The surface this nanobody covers, on a TerB family tellurite resistance protein from Bacteroidales, combines hydrophobic helix faces with a largely charged loop. Every structure and binding effect described here is computed, not measured.

Target: MLTQNQKIAFTSILIEMANADGLIDARECVAVKKILSSLGVDNETFLLAREIPLPLAIDVMENASTEGKIFLAKKLVEVIDADEKVADTEIALLNAVAHRLKIDSYFK

Starting nanobody: QVQLVESVGGLVQPGDSLRLSCAASGPLFDHLSYAWFRQVPGKEREFVSHITADGRTDYADSVEGRFTISRDSAKRTVYLQMNTLAPEDTAAYYCAASGHKYKLLRGPSDFSSWGQGTLVTVSS

A model of the two together, with the target as the first chain:
Amino acid sequence: MLTQNQKIAFTSILIEMANADGLIDARECVAVKKILSSLGVDNETFLLAREIPLPLAIDVMENASTEGKIFLAKKLVEVIDADEKVADTEIALLNAVAHRLKIDSYFK
Amino acid sequence: QVQLVESVGGLVQPGDSLRLSCAASGPLFDHLSYAWFRQVPGKEREFVSHITADGRTDYADSVEGRFTISRDSAKRTVYLQMNTLAPEDTAAYYCAASGHKYKLLRGPSDFSSWGQGTLVTVSS
């Protein structure tokens, strides 16, 4: 279960993934919205998440349970998988997040 | 980029079979497509085979019927089964990955991640 601060950080990282190549893709936006709705993320949480720098969001997620960290990685994959091509910038961001959160072994 | 590590190749006789493997790291194995290329010194990398994320395959004419590409989600590994090897198959073999999930591809520029290569020698 994610704390409120962890939900804010989680949301920030999802938004960053959707923007990783500098292009806004409508399919990725839909995927993000579905994930946030399933987590009960309200408008206040979303607005706060947009203000959080990525390094800070990752620092907050470092305190999440292993299950919470793996959940984040799986949802990032869902955002990436929303279109037919995985961009190199998306691969790089996902790998960096997985490394920083010490969950590489779950994907090796 | 995805880390790709090929198995040790080998020295074999004409007519032999050899299976190469390529271990892929990271959470995106099922979401990428993979290829094998080969290179003889002094020549450009030559397309060998491609497998899409949904399992469709393509082969160079020179290897079709003798080589088979496959992928194993549980092991996060791509394979190249090489049968009826001949001296002209001698090369460094490279595994490659592309973010284009469903498009069959043949060009080296379509692939952004590459293994270090492994030598296969078919002697006389």

Numbering is sequential along each chain, rather than by an antibody scheme. All mutations are in the nanobody, and the starting design is the first lead.

## Design 1

Q: In CDR1, Leu28 rests against the target's Val77, Ile80, Ile91 and Leu94. What does Leu28→His do?

A: It is predicted to diminish binding, and no reliable pose emerges. A polar ring probably suits this hydrophobic patch poorly.

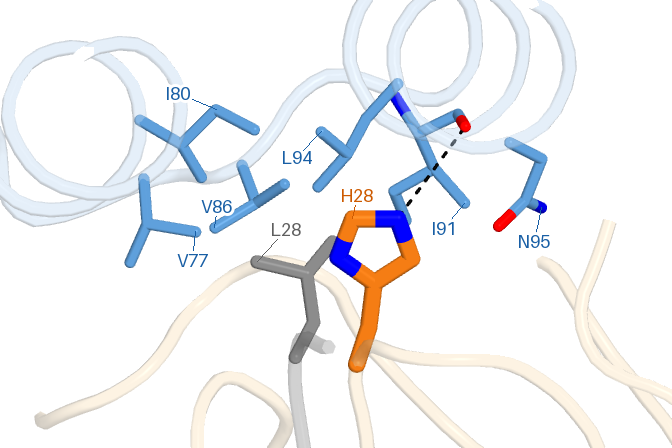
Leu28→His near target Val77, Ile80, Ile91 and Leu94, with the old side chain gray, the new one orange and target residues blue. Here and below, any dashes link polar atoms that lie close in one sampled model; the text counts only contacts that most of the models share.

## Design 2

Q: Gly99 in CDR3 forms a backbone hydrogen bond with the target's Val86. How does Gly99→Met fare?

A: Predicted binding diminishes, and the placement becomes uncertain. Such close backbone pairing may leave little room for a side chain.

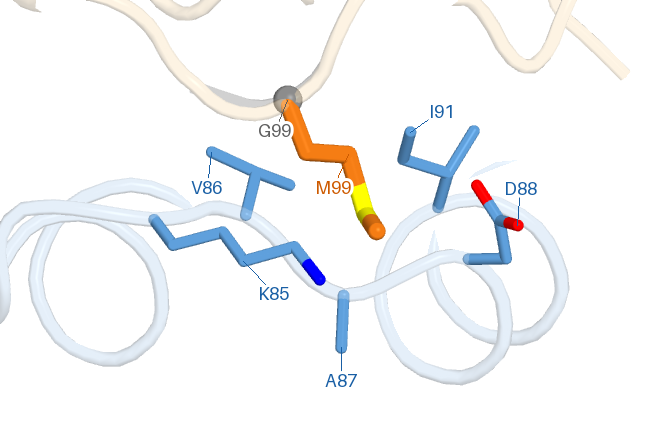
Gly99→Met, overlaid on the earlier pose, near target Lys85, Val86 and Asp88.

## Design 3

Q: Ser112 in CDR3 hydrogen-bonds to the target's Asp88. What follows from Ser112→Asp?

A: The mutation is predicted to diminish binding, leaving no dependable pose. Swapping a hydroxyl donor for a carboxylate likely turns attraction into repulsion.

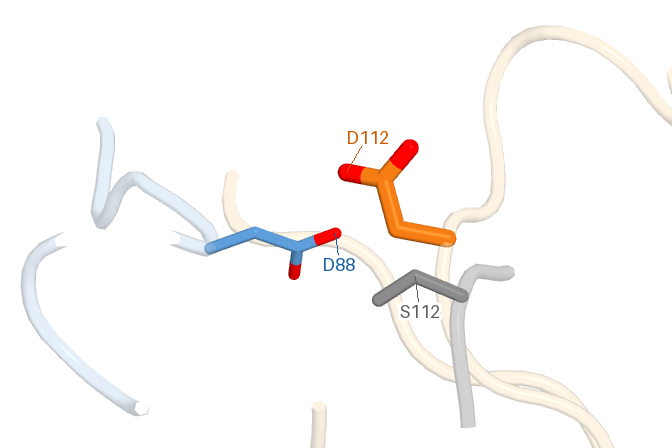
Ser112→Asp beside target Asp88.

## Design 4

Q: What if Gly99→Asn places a polar side chain at the backbone link to target Val86?

A: Computed binding diminishes, with the complex poorly defined. Since methionine also fares worse, size or backbone flexibility may matter more than polarity.

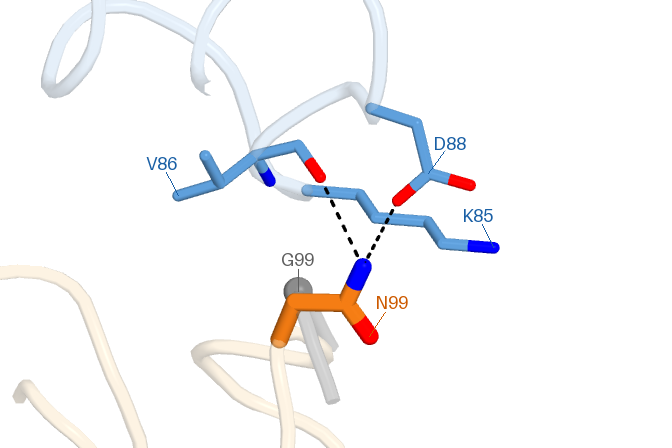
Gly99→Asn near target Lys85, Val86 and Asp88.

## Design 5

Q: His31 in CDR1 touches the target's Val77 and hydrogen-bonds to its Asp81. What comes of His31→Asp?

A: This is predicted to diminish binding, and the docking is unresolved. The new negative charge probably repels Asp81.

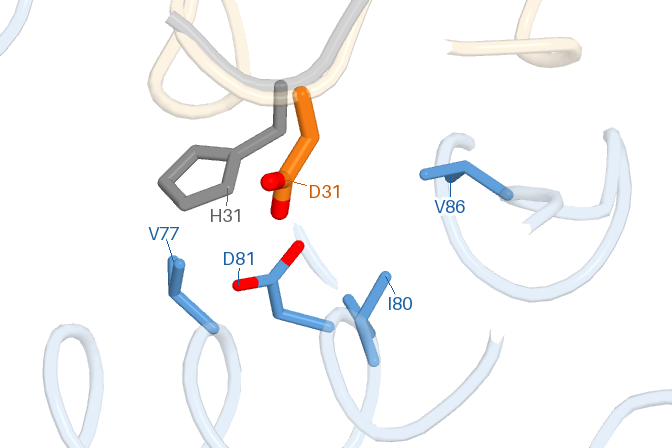
His31→Asp, overlaid on the earlier pose, near target Val77 and Asp81.

## Design 6

Q: Leu32 in CDR1 leans on the target's Val86. How does Leu32→Val compare?

A: Expected binding diminishes, without a trustworthy pose. Valine is still hydrophobic but may be too short to reach its partner.

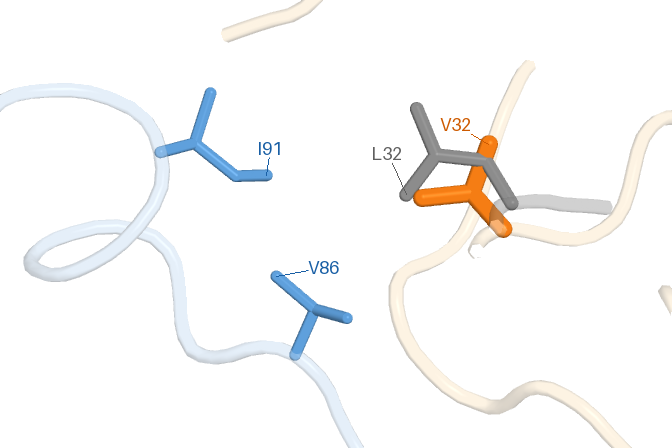
Leu32→Val near target Val86 and Ile91.

## Design 7

Q: His31 contacts the target's Val77 and Asp81. What happens with His31→Arg?

A: It is predicted to boost binding greatly, and this design becomes the current lead. Arg31 keeps the Val77 contact and forms a salt bridge with Asp81, the likely source of the gain. Nearby, the nanobody's Pro27 gains target Asn95 and Ala98, while its Leu28 loses Val77 and Ile80.

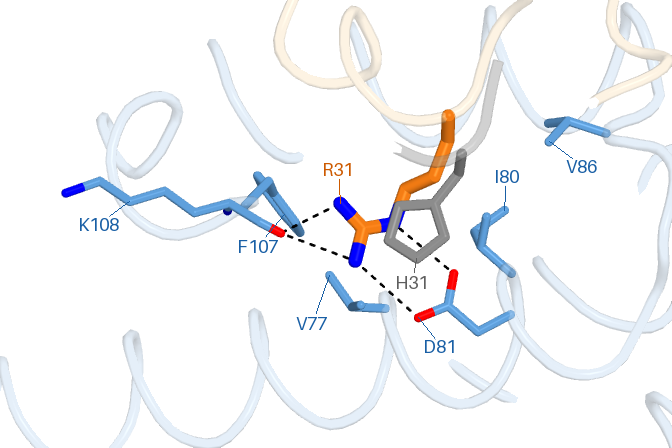
His31→Arg near target Val77, Ile80 and Asp81.

## Design 8

Q: In the current lead, Gly99 still pairs with the backbone of target Val86. What does Gly99→His do?

A: Predicted binding diminishes sharply, and no convincing arrangement appears. The ring plausibly crowds the two backbones, as the other replacements may have done.

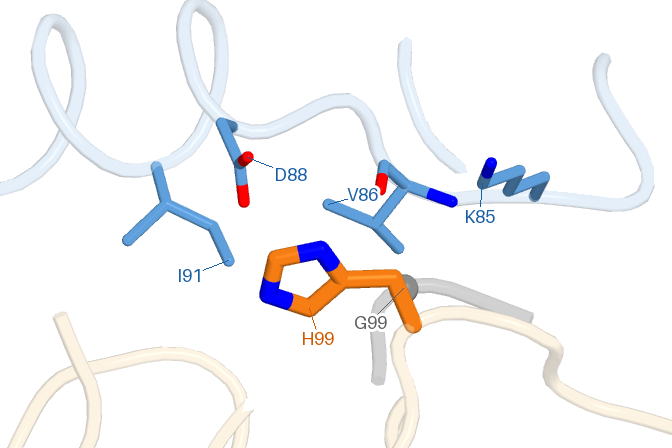
Gly99→His near target Lys85, Val86 and Asp88.

## Design 9

Q: Leu28 now touches the target's Ile91 and Leu94. How does Leu28→Ile fare?

A: A boost in binding is predicted, so the current lead now carries Ile28 and Arg31. Ile28 keeps Leu94 and trades Ile91 for Val86, while the nanobody's Pro27 and Asp30 gain backbone hydrogen bonds to target Lys108. Branching nearer the backbone may reseat CDR1 favorably, although Leu32 loses its contacts.

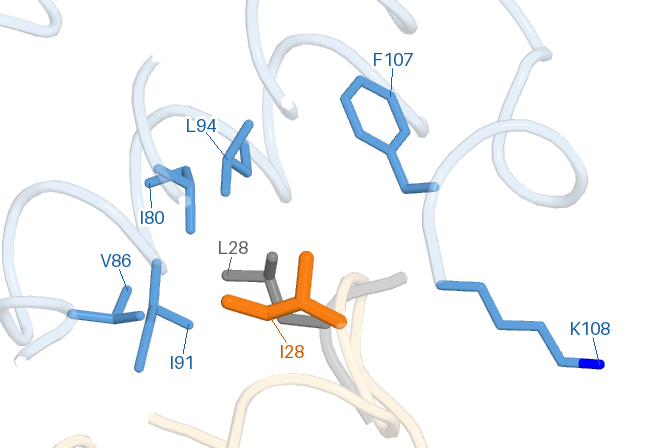
Leu28→Ile near target Val86, Ile91, Leu94 and Lys108.

## Design 10

Q: Arg31 makes a salt bridge with the target's Asp81 and a hydrogen bond to its Lys108 backbone. What follows from Arg31→Pro?

A: Binding is predicted to diminish greatly. Pro31 touches only Ile80, and the nanobody's Pro27 and Ser73 lose their hydrogen bonds to Lys108. Proline cannot pair with Asp81 and may also distort the loop.

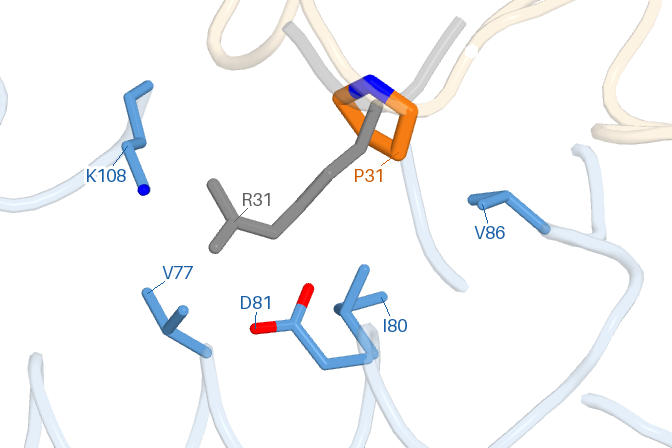
Arg31→Pro near target Ile80, Asp81 and Lys108.

## Design 11

Q: Ile28 sits against the target's Val86 and Leu94. What is the effect of Ile28→Tyr?

A: Modelled binding diminishes steeply, leaving the pose in doubt. Like histidine, tyrosine brings a flat ring with a polar group to a patch that seems to prefer aliphatic chains.

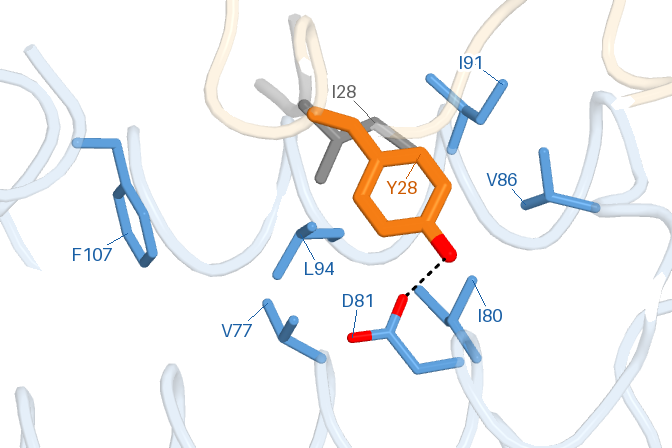
Ile28→Tyr near target Ile80, Val86 and Leu94.

## Design 12

Q: Lys101 in CDR3 hydrogen-bonds to the backbones of target Ile80, Asp83 and Glu84, and lies against Glu84. What about Lys101→Tyr?

A: The mutation is predicted to diminish binding severely, with no credible pose. Tyrosine probably cannot replace a flexible, positive side chain that reaches several backbone carbonyls in an acidic loop.

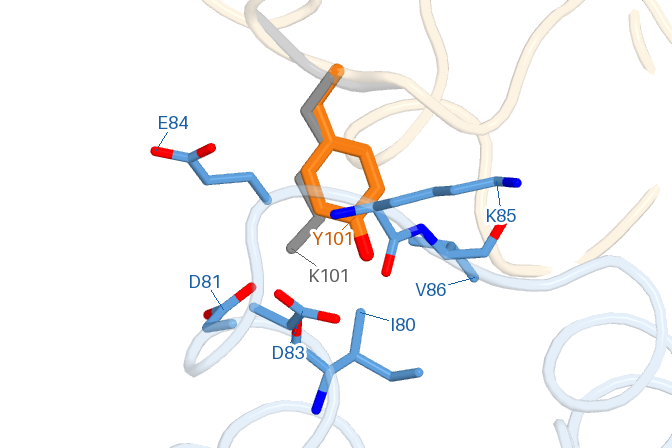
Lys101→Tyr, overlaid on the earlier pose, near target Ile80, Asp83 and Glu84.

## Design 13

Q: Arg31 engages the target's Asp81 and Lys108 backbone. How does Arg31→Met compare?

A: Computed binding diminishes greatly, and the placement is unsettled. Methionine is long and flexible but neither charged nor a hydrogen bond donor, suggesting that arginine's tip is what counts.

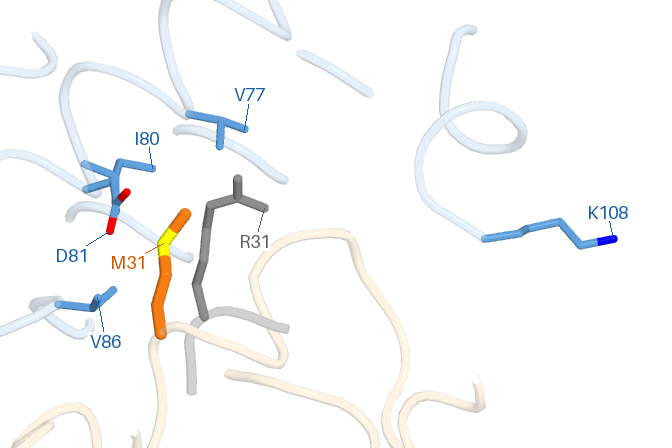
Arg31→Met near target Val77, Asp81 and Lys108.

## Design 14

Q: Gly26 in CDR1 has no consistent contact with the target. What does Gly26→Phe do?

A: It is predicted to boost binding, and Phe26 joins Ile28 and Arg31 in the current lead. The ring meets target Ile91, probably burying more hydrophobic surface. The nanobody's Gln3 gains a hydrogen bond to Asn95, Ile28 reaches Phe107 and Leu32 regains Ile91, though Pro27 and Asp30 lose their backbone bonds to Lys108.

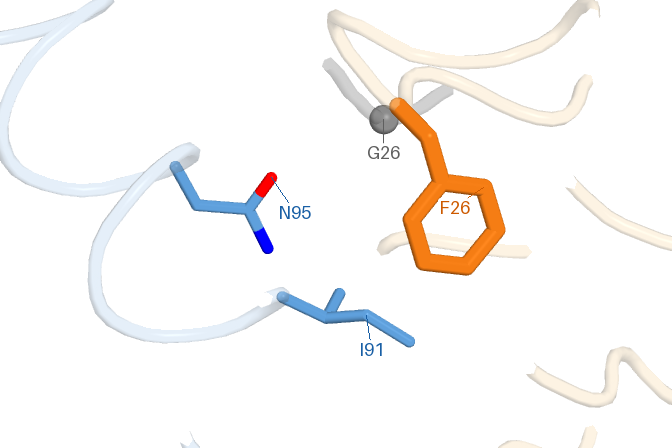
Gly26→Phe near target Ile91 and Asn95.

## Design 15

Q: Ile28 now contacts the target's Ile80, Val86, Leu94 and Phe107. What happens when Ile28→Leu restores the starting residue?

A: Predicted binding diminishes. Leu28 trades Val86 for Val77, and the nanobody's Gln3 and Pro27 lose target Asn95. Other contacts appear, so the cause is unclear, but isoleucine's shape is favored both with and without Phe26.

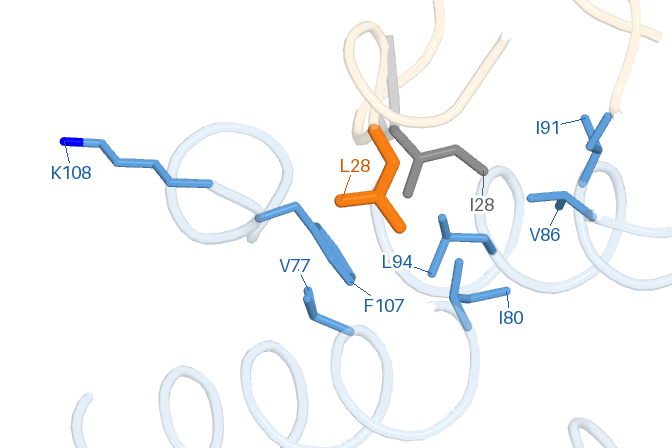
Ile28→Leu near target Val77, Ile80, Val86, Leu94 and Phe107.

## Design 16

Q: His100 in CDR3 lies against the target's Lys85. What comes of His100→Asp?

A: Predicted binding is essentially unchanged, so the current lead keeps His100. Asp100 retains the contact and adds a salt bridge to Lys85, whose benefit may be offset by the cost of shedding water.

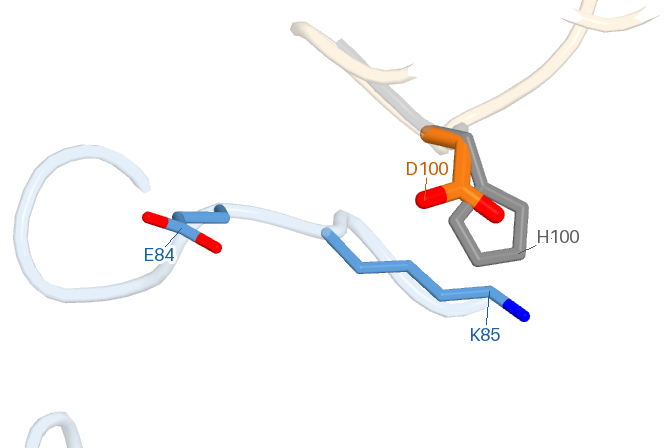
His100→Asp beside target Glu84 and Lys85.

## What the target wants

The best design overall is design 14, carrying Gly26→Phe, Leu28→Ile and His31→Arg. It has a confidently modelled interface and is predicted to bind far better than the starting nanobody.

Final nanobody: QVQLVESVGGLVQPGDSLRLSCAASFPIFDRLSYAWFRQVPGKEREFVSHITADGRTDYADSVEGRFTISRDSAKRTVYLQMNTLAPEDTAAYYCAASGHKYKLLRGPSDFSSWGQGTLVTVSS

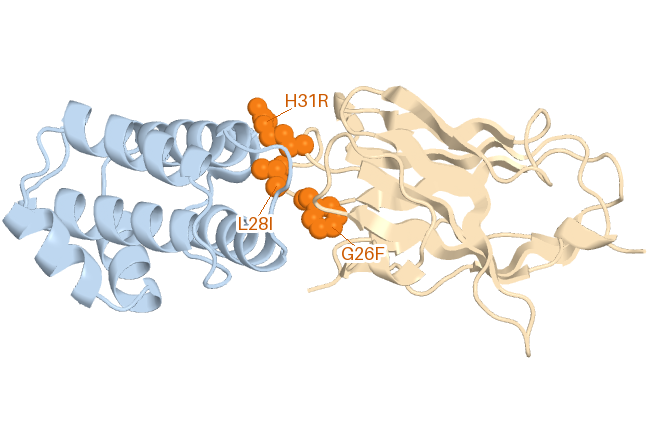
The whole final complex, with the target pale blue, the nanobody pale orange and side chains that differ from the start as orange spheres.

In CDR1, the predictions favor hydrophobic cover for the target's Ile80, Val86, Ile91, Leu94 and Phe107: phenylalanine at nanobody position 26, isoleucine at 28 and leucine at 32. The largest predicted gain comes from arginine at 31, paired with target Asp81.

In CDR3, they favor glycine at 99 against the target's Val86 backbone, lysine at 101 reaching into its acidic loop, and serine at 112 facing its Asp88. Position 100 accepts histidine or aspartate about equally.

They disfavor acidic side chains opposite Asp81 or Asp88, proline or methionine at 31, polar rings at 28, a shorter chain at 32, tyrosine at 101 and added bulk at 99.